# A nanobody against ribonuclease U1

The target was guanyl-specific ribonuclease U1, a fungal enzyme that cuts RNA after guanosine. The site consisted mostly of loops, and the binder was a nanobody (VHH) of 120 residues.

Target sequence: QGGVSVNCGGTYYSSTQVNRAINNAKSGQYSSTGYPHTYNNYEGFDFSDYCDGPYKEYPLKTSSSGYTGGSPGADRVVYDSNDGTFCGAITHTGASGNNFVQCSY

Starting nanobody: EVQLVESGGGVVQPGGSLRLSCAASGFTIIDYEMSWVRQAPGKGPEWVSSILAGNGVTYYADSVKGRFTISRDNSKNTLYLQMNSLRPEDTALYYCAREAPGGSDEYDKSSQGTLVTVSS

Predicted structure:
Amino acid sequence: QGGVSVNCGGTYYSSTQVNRAINNAKSGQYSSTGYPHTYNNYEGFDFSDYCDGPYKEYPLKTSSSGYTGGSPGADRVVYDSNDGTFCGAITHTGASGNNFVQCSY
Amino acid sequence: EVQLVESGGGVVQPGGSLRLSCAASGFTIIDYEMSWVRQAPGKGPEWVSSILAGNGVTYYADSVKGRFTISRDNSKNTLYLQMNSLRPEDTALYYCAREAPGGSDEYDKSSQGTLVTVSS
């Protein structure tokens, strides 16, 4: 199964890139960055087509290594903290302040 | 021509403050994610802080949270780093950088850097 690709405010992430972000998050290797961390979903996005939560978020990057440190950028994958299942993707692009909007997928 | 020119480095005692400036030309600073990066002697580059394009959401490395503040003045096309409560381990060459667009974690322009030395 190839998984889910996403488009966040015009930036495309392949399913490989999305899965790499989740795998980096699950590895714990980069936790000194402050990621992954709980995503509370105060915006009320409906991820129920993919997972039930609890949710964590991790930065999405197009680079071959994915996010391993540095600026987290605008884009995040949201995944189920219990089993690593993809839940959705969110972005600051197009949102006000520290808020998110959903990416397309 | 895209240029980034930083200033404001120097020698300060522990607990002191400095404000770094990074003047941009050849592009509009609000259109790009901008970052401060530092490189201590004998070490690789360490990301310090970023401010996102557009809405200006800010992020900080854990080592500087609560002490450093990134900001920009879009009318002057200038990025700033206010550094408070400086420590000897903050000693490094500091430079500003523009992130390549499209979710990359790569910088496509960087300044030459300004030395900050924190010593008693």

Numbering is sequential along each chain, not by an antibody scheme. All structures and binding effects here were predicted by computation, and none was measured. Each trial was made on the best design so far, called the parent.

## The target's H92 and T62 loops

Trial 1 was N55W. Binder N55 had hydrogen-bonded to the backbone of target H92. Relative to the parent, N55W greatly strengthened the predicted association and was kept. W55 gave up that bond and lay against target S96 and G97, suggesting that covering this loop was worth more.

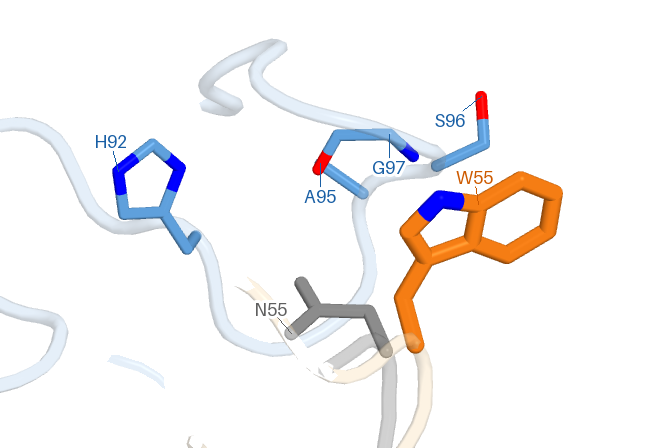
N55W near target H92, A95, S96 and G97, with the old side chain gray, the new one orange and target residues blue. Only one of the repeated predictions is pictured each time, with dashes for its possible hydrogen bonds; only those that persist from model to model count as bonds in the text.

Trial 2 was G103P+S104D. Binder G103 had made backbone hydrogen bonds with target T62, while S104 grazed target T62 and S63. In this variant, predicted recognition was far poorer, and the parent stayed. No reliable binding geometry emerged. Proline restricts the backbone and lacks an amide hydrogen, so it may have disrupted the T62 pairing, though the substitutions were not separated.

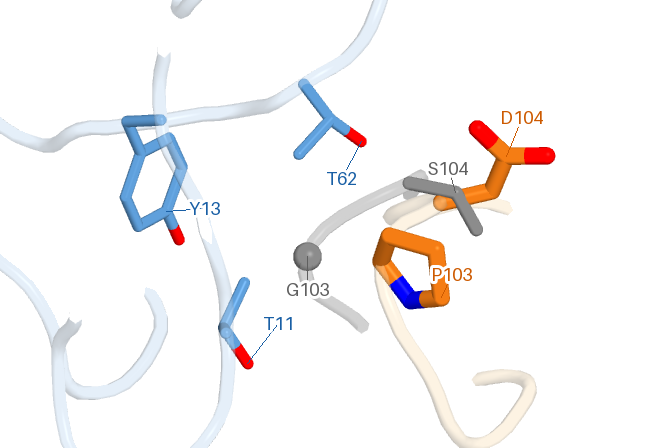
G103P+S104D near target T11, Y13 and T62.

Trial 3 was S50N+L52F. Binder S50 had brushed target S71, and L52 had rested on target G73, A74 and H92. The prediction was strongly unfavorable, and the pair was dropped. The binder could not be placed with confidence. Phenylalanine may have been too bulky for the leucine's space, but N50 could also have contributed.

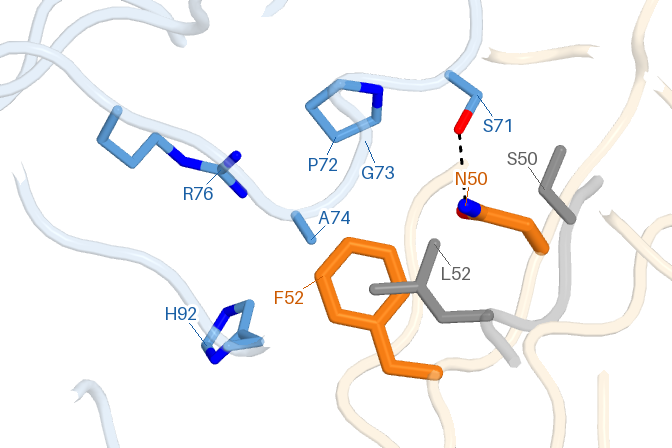
S50N+L52F near target S71, G73, A74 and H92.

Trial 4 was G103H, at the glycine paired with target T62. Following this substitution, predicted binding was enhanced, and the variant became the parent. H103 kept the backbone bonds, leaned on target T11 and hydrogen-bonded to target Y13 and D75. Binder V57 also met target H92. The imidazole, which can donate and accept hydrogen bonds, probably engaged a polar patch that glycine had left unused.

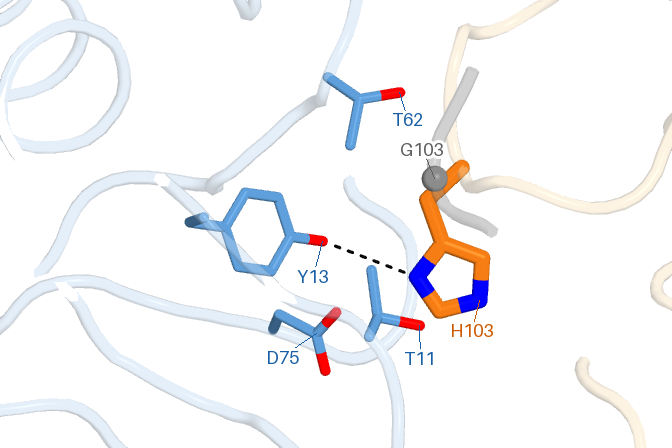
G103H near target T11, Y13, T62 and D75.

Trial 5 was L52V, shortening the side chain that touched target G73, A74 and H92. When introduced into this binder, it severely impaired predicted binding and was discarded. No dependable pose was found. Valine may have been too short to fill the leucine's place.

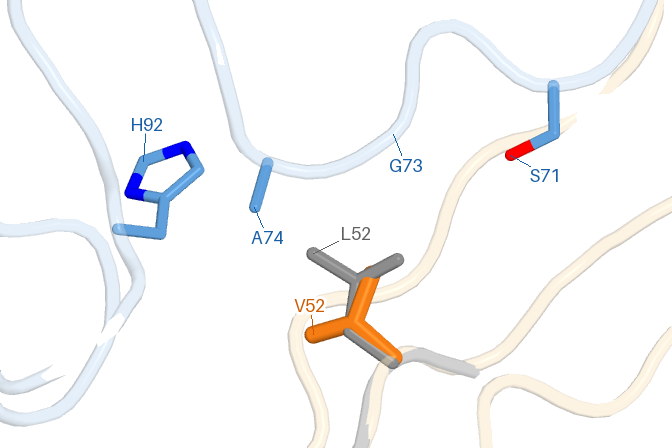
L52V near target S71, G73, A74 and H92.

Trial 6 was H103D, replacing the histidine that engaged target T11, Y13, T62 and D75. Computed binding was much weaker than that of the parent, which was retained. The variant's placement was uncertain. Aspartate plausibly lost the ring's contacts while bringing negative charge toward target D75.

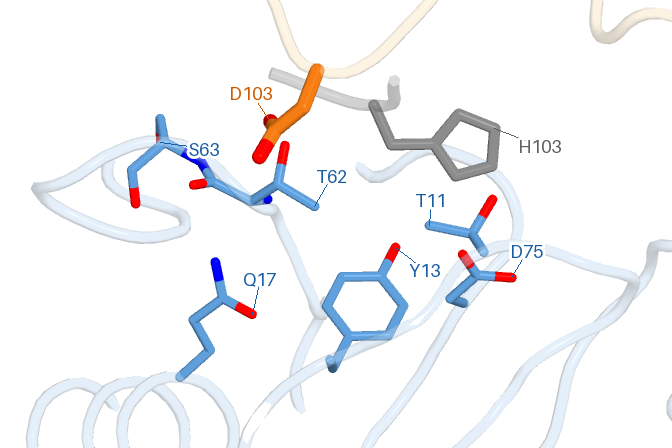
H103D, laid onto the earlier design's pose, near target T11, Y13, T62 and D75.

Trial 7 was W55E. In this parent, W55 covered target S96 and G97 and hydrogen-bonded to the backbone of target A95. The substitution left the predicted association about the same, and tryptophan stayed. E55 still lay against S96 and G97 and bonded to the G97 backbone. Reaching this loop apparently mattered more than having an aromatic ring.

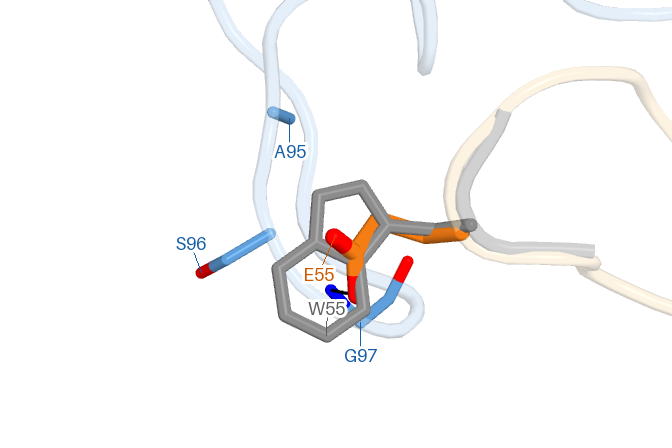
W55E near target A95, S96 and G97.

## Around target S71 and P72

Trial 8 was Y59E. Binder Y59 had rested on target P72 and hydrogen-bonded to target R76 and H92. Modelled recognition was far poorer in this variant, which was set aside. E59 nevertheless touched P72 and formed a salt bridge with R76, and binder S50 gained a hydrogen bond to target S71. These gains perhaps could not replace an aromatic face against proline or repay the cost of stripping water from a carboxylate.

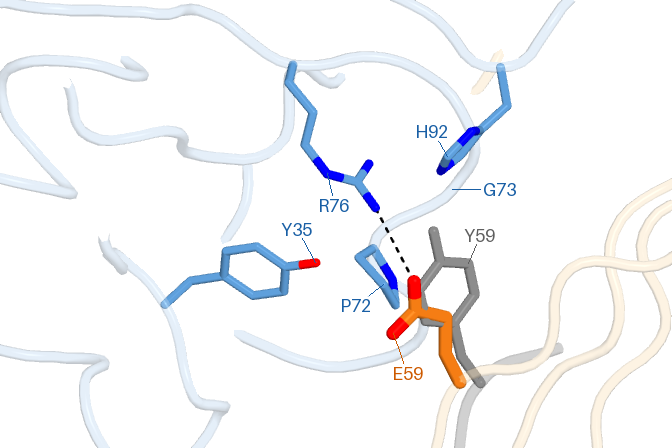
Y59E near target P72, R76 and H92.

Trial 9 was E33Y, at a glutamate hydrogen-bonded to target S71. The computed effect was highly unfavorable, so E33 stayed. No trustworthy pose resulted. The bulky ring may have been unable to reproduce the bond without crowding the loop.

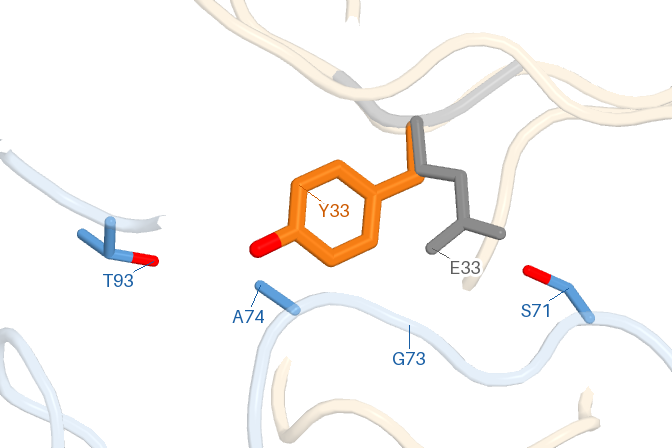
E33Y near target S71, G73, A74 and T93.

Trial 10 was S50V+L52Y. Binder S50 had lightly touched target S71, and L52 had sat against target G73, A74 and H92. Following these substitutions, predicted binding was sharply reduced, and neither was kept. The complex had no well-defined arrangement. As in trial 3, an aromatic ring at 52 may have been too large, but the change at 50 confounded that reading.

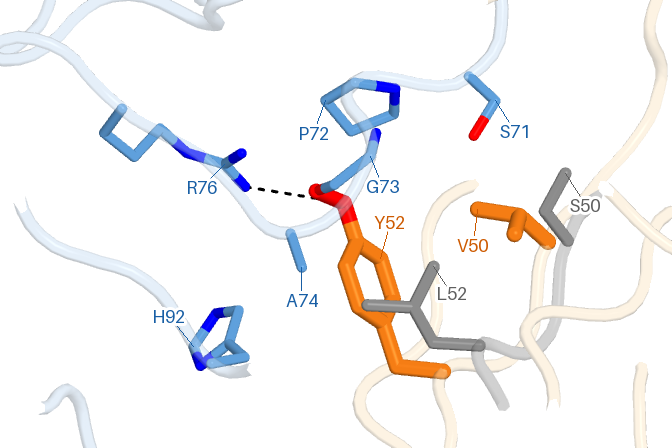
S50V+L52Y near target S71, G73, A74 and H92.

Trial 11 was Y59F+G102T. Binder Y59 had contacted target P72, R76 and H92, and the G102 backbone had bonded to target T62. Introduced together, they improved predicted binding and were carried forward. F59 lost the hydrogen bonds to R76 and H92 but lay across target P72 and G73, while T102 kept the T62 bond. The tyrosine hydroxyl therefore seemed dispensable. Either better ring packing or a stiffer binder loop could have supplied the gain.

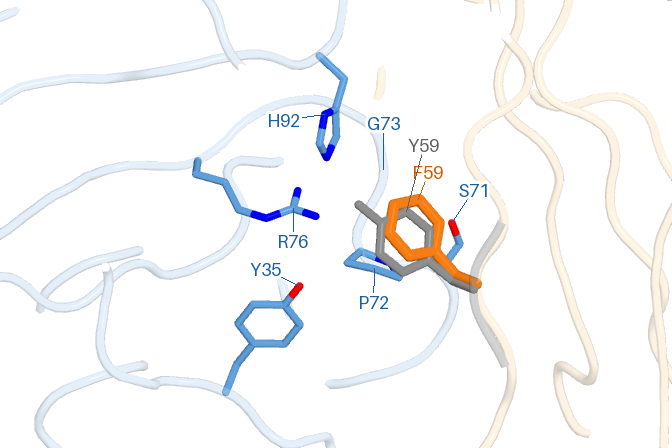
Y59F near target P72, G73, R76 and H92.

## The target's K61–S63 loop and the surface from S71 to H92

Trial 12 was S104P+D105L. Binder S104 had rested on target S63, and D105 had lain against target K61 in a salt bridge. The variant's predicted binding was much weaker than the parent's, and it was dropped. Neither new residue held a stable contact, binder H103 lost target T11, and binder F59 lost target G73. Removing the charge pair, reshaping the binder loop, or both may have loosened the wider interface.

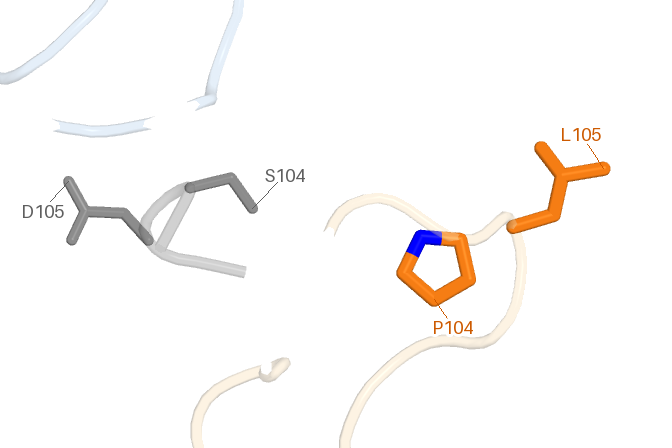
S104P+D105L, with the old binder laid onto the new pose and no target residue close enough to draw.

Trial 13 was V57E, at a valine touching target H92. It greatly weakened the modelled association, so valine stayed. E57 reached target H92 and N98, while binder F59 lost target G73. The contacts alone did not explain so large a drop, although partly burying a charge may have been costly.

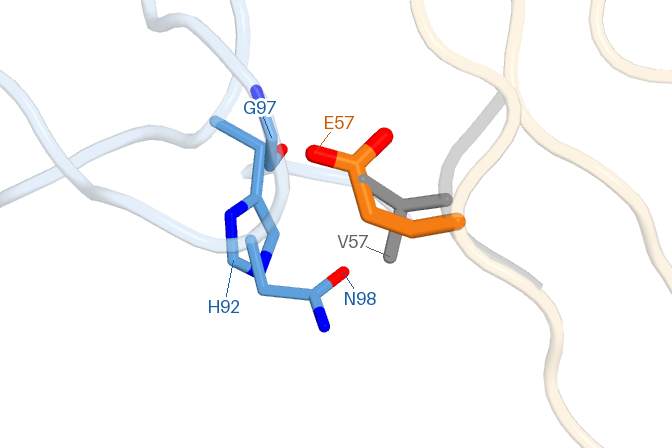
V57E near target H92, G97 and N98.

Trial 14 was E33D+E99L. Binder E33 had bonded to target S71, and E99 had only skimmed target K61. Predicted recognition was poorer in this variant, and the parent stood. D33 made no lasting contact, and L99 just reached S71. The binder's S104 backbone gained a bond to target T62, but F59 lost target G73. Aspartate was probably too short for the S71 bond, though E99L may have shared the cost.

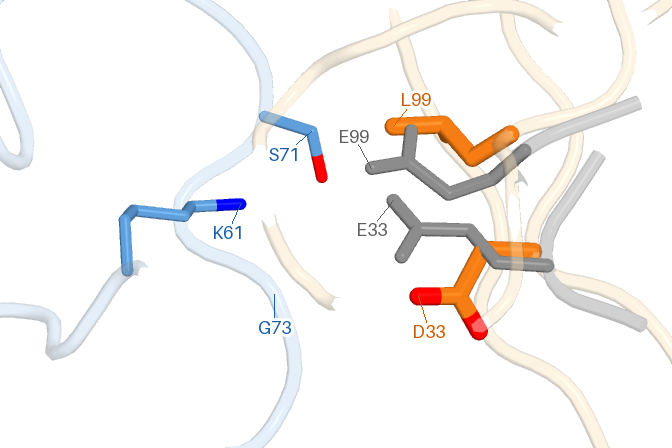
E33D+E99L near target K61, S71 and G73.

Trial 15 was L52I+D105P. Binder L52 had contacted target G73, A74 and H92, and D105 had paired with target K61. The prediction was very unfavorable, and both were discarded. I52 kept G73 and A74 but missed H92, P105 had no persistent contact, and binder S104 lost target S63. Either the lost packing or the lost salt bridge could have been responsible.

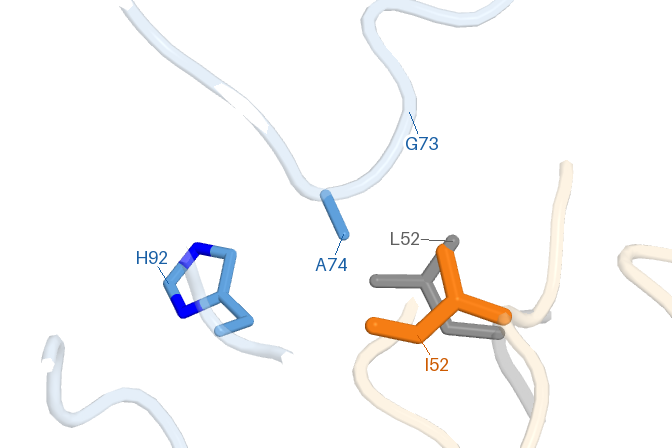
L52I near target G73, A74 and H92.

Trial 16 was V57S+H103R. Binder V57 had touched target H92, and H103 had engaged target T11, Y13, T62 and D75. Following the changes, computed binding was reduced, and the parent was retained. S57 hydrogen-bonded to target N98 and the G97 backbone. R103 kept the T62 bonds, lay against T11 and Y13, formed a salt bridge with D75 and bonded to target T93. The new polar contacts perhaps failed to offset histidine's fit and the packing lost between binder 57 and H92 and between binder F59 and target G73.

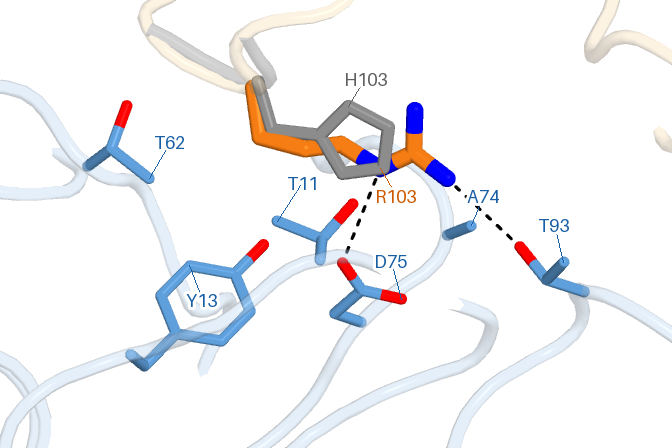
H103R near target T11, Y13, T62, D75 and T93.

Trial 17 repeated L52V on the current parent, where leucine still touched target G73, A74 and H92. It impaired predicted binding, less severely than in trial 5, and was not kept. V52 only grazed G73 and A74 and missed H92, supporting the idea that leucine's reach mattered.

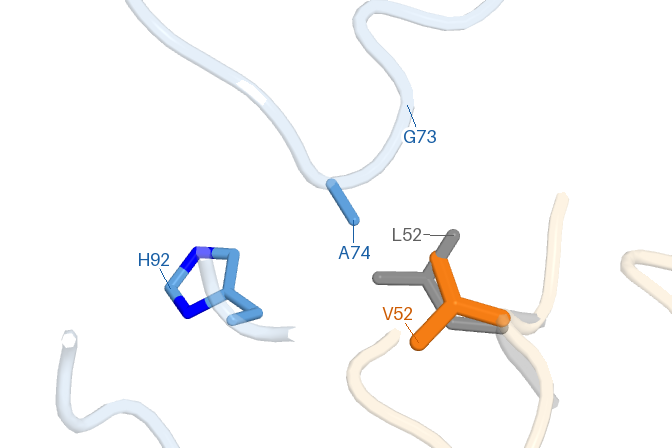
L52V near target G73, A74 and H92.

## The whole interface

The best design came from trial 11 and carried N55W+Y59F+G102T+G103H. Its predicted binding was far better than that of the start, and its interface was modelled with confidence.

Final nanobody: EVQLVESGGGVVQPGGSLRLSCAASGFTIIDYEMSWVRQAPGKGPEWVSSILAGWGVTFYADSVKGRFTISRDNSKNTLYLQMNSLRPEDTALYYCAREAPTHSDEYDKSSQGTLVTVSS

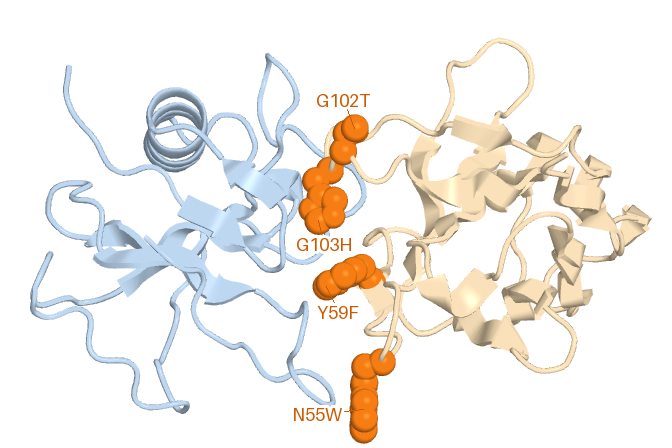
The final complex, with the target pale blue, the binder pale orange and the side chains that differ from the start as orange spheres.

The predictions favored a close fit along the target's G70–A74 loop and H92. Binder position 52 called for leucine, since valine lost ground and every pair containing isoleucine or an aromatic residue did too. Position 59 favored an aromatic ring over target P72, position 57 valine beside H92, and position 33 a glutamate able to reach target S71. Binder W47 and S50 also contacted this loop, but W47 was never varied and S50 never alone.

Elsewhere, the predictions favored a side chain at binder 55 long enough to cover target S96 and G97, whether tryptophan or glutamate. At binder 103 they favored histidine, bonded to target T11, Y13 and D75 with its backbone paired to T62, and designs that kept binder D105 against target K61 fared better. They argued against acidic residues at 57, 59 and 103, and against proline at 103–105, although proline was tested only in pairs. A new salt bridge or hydrogen bond was not enough to improve predicted binding when it came at the expense of an existing fit.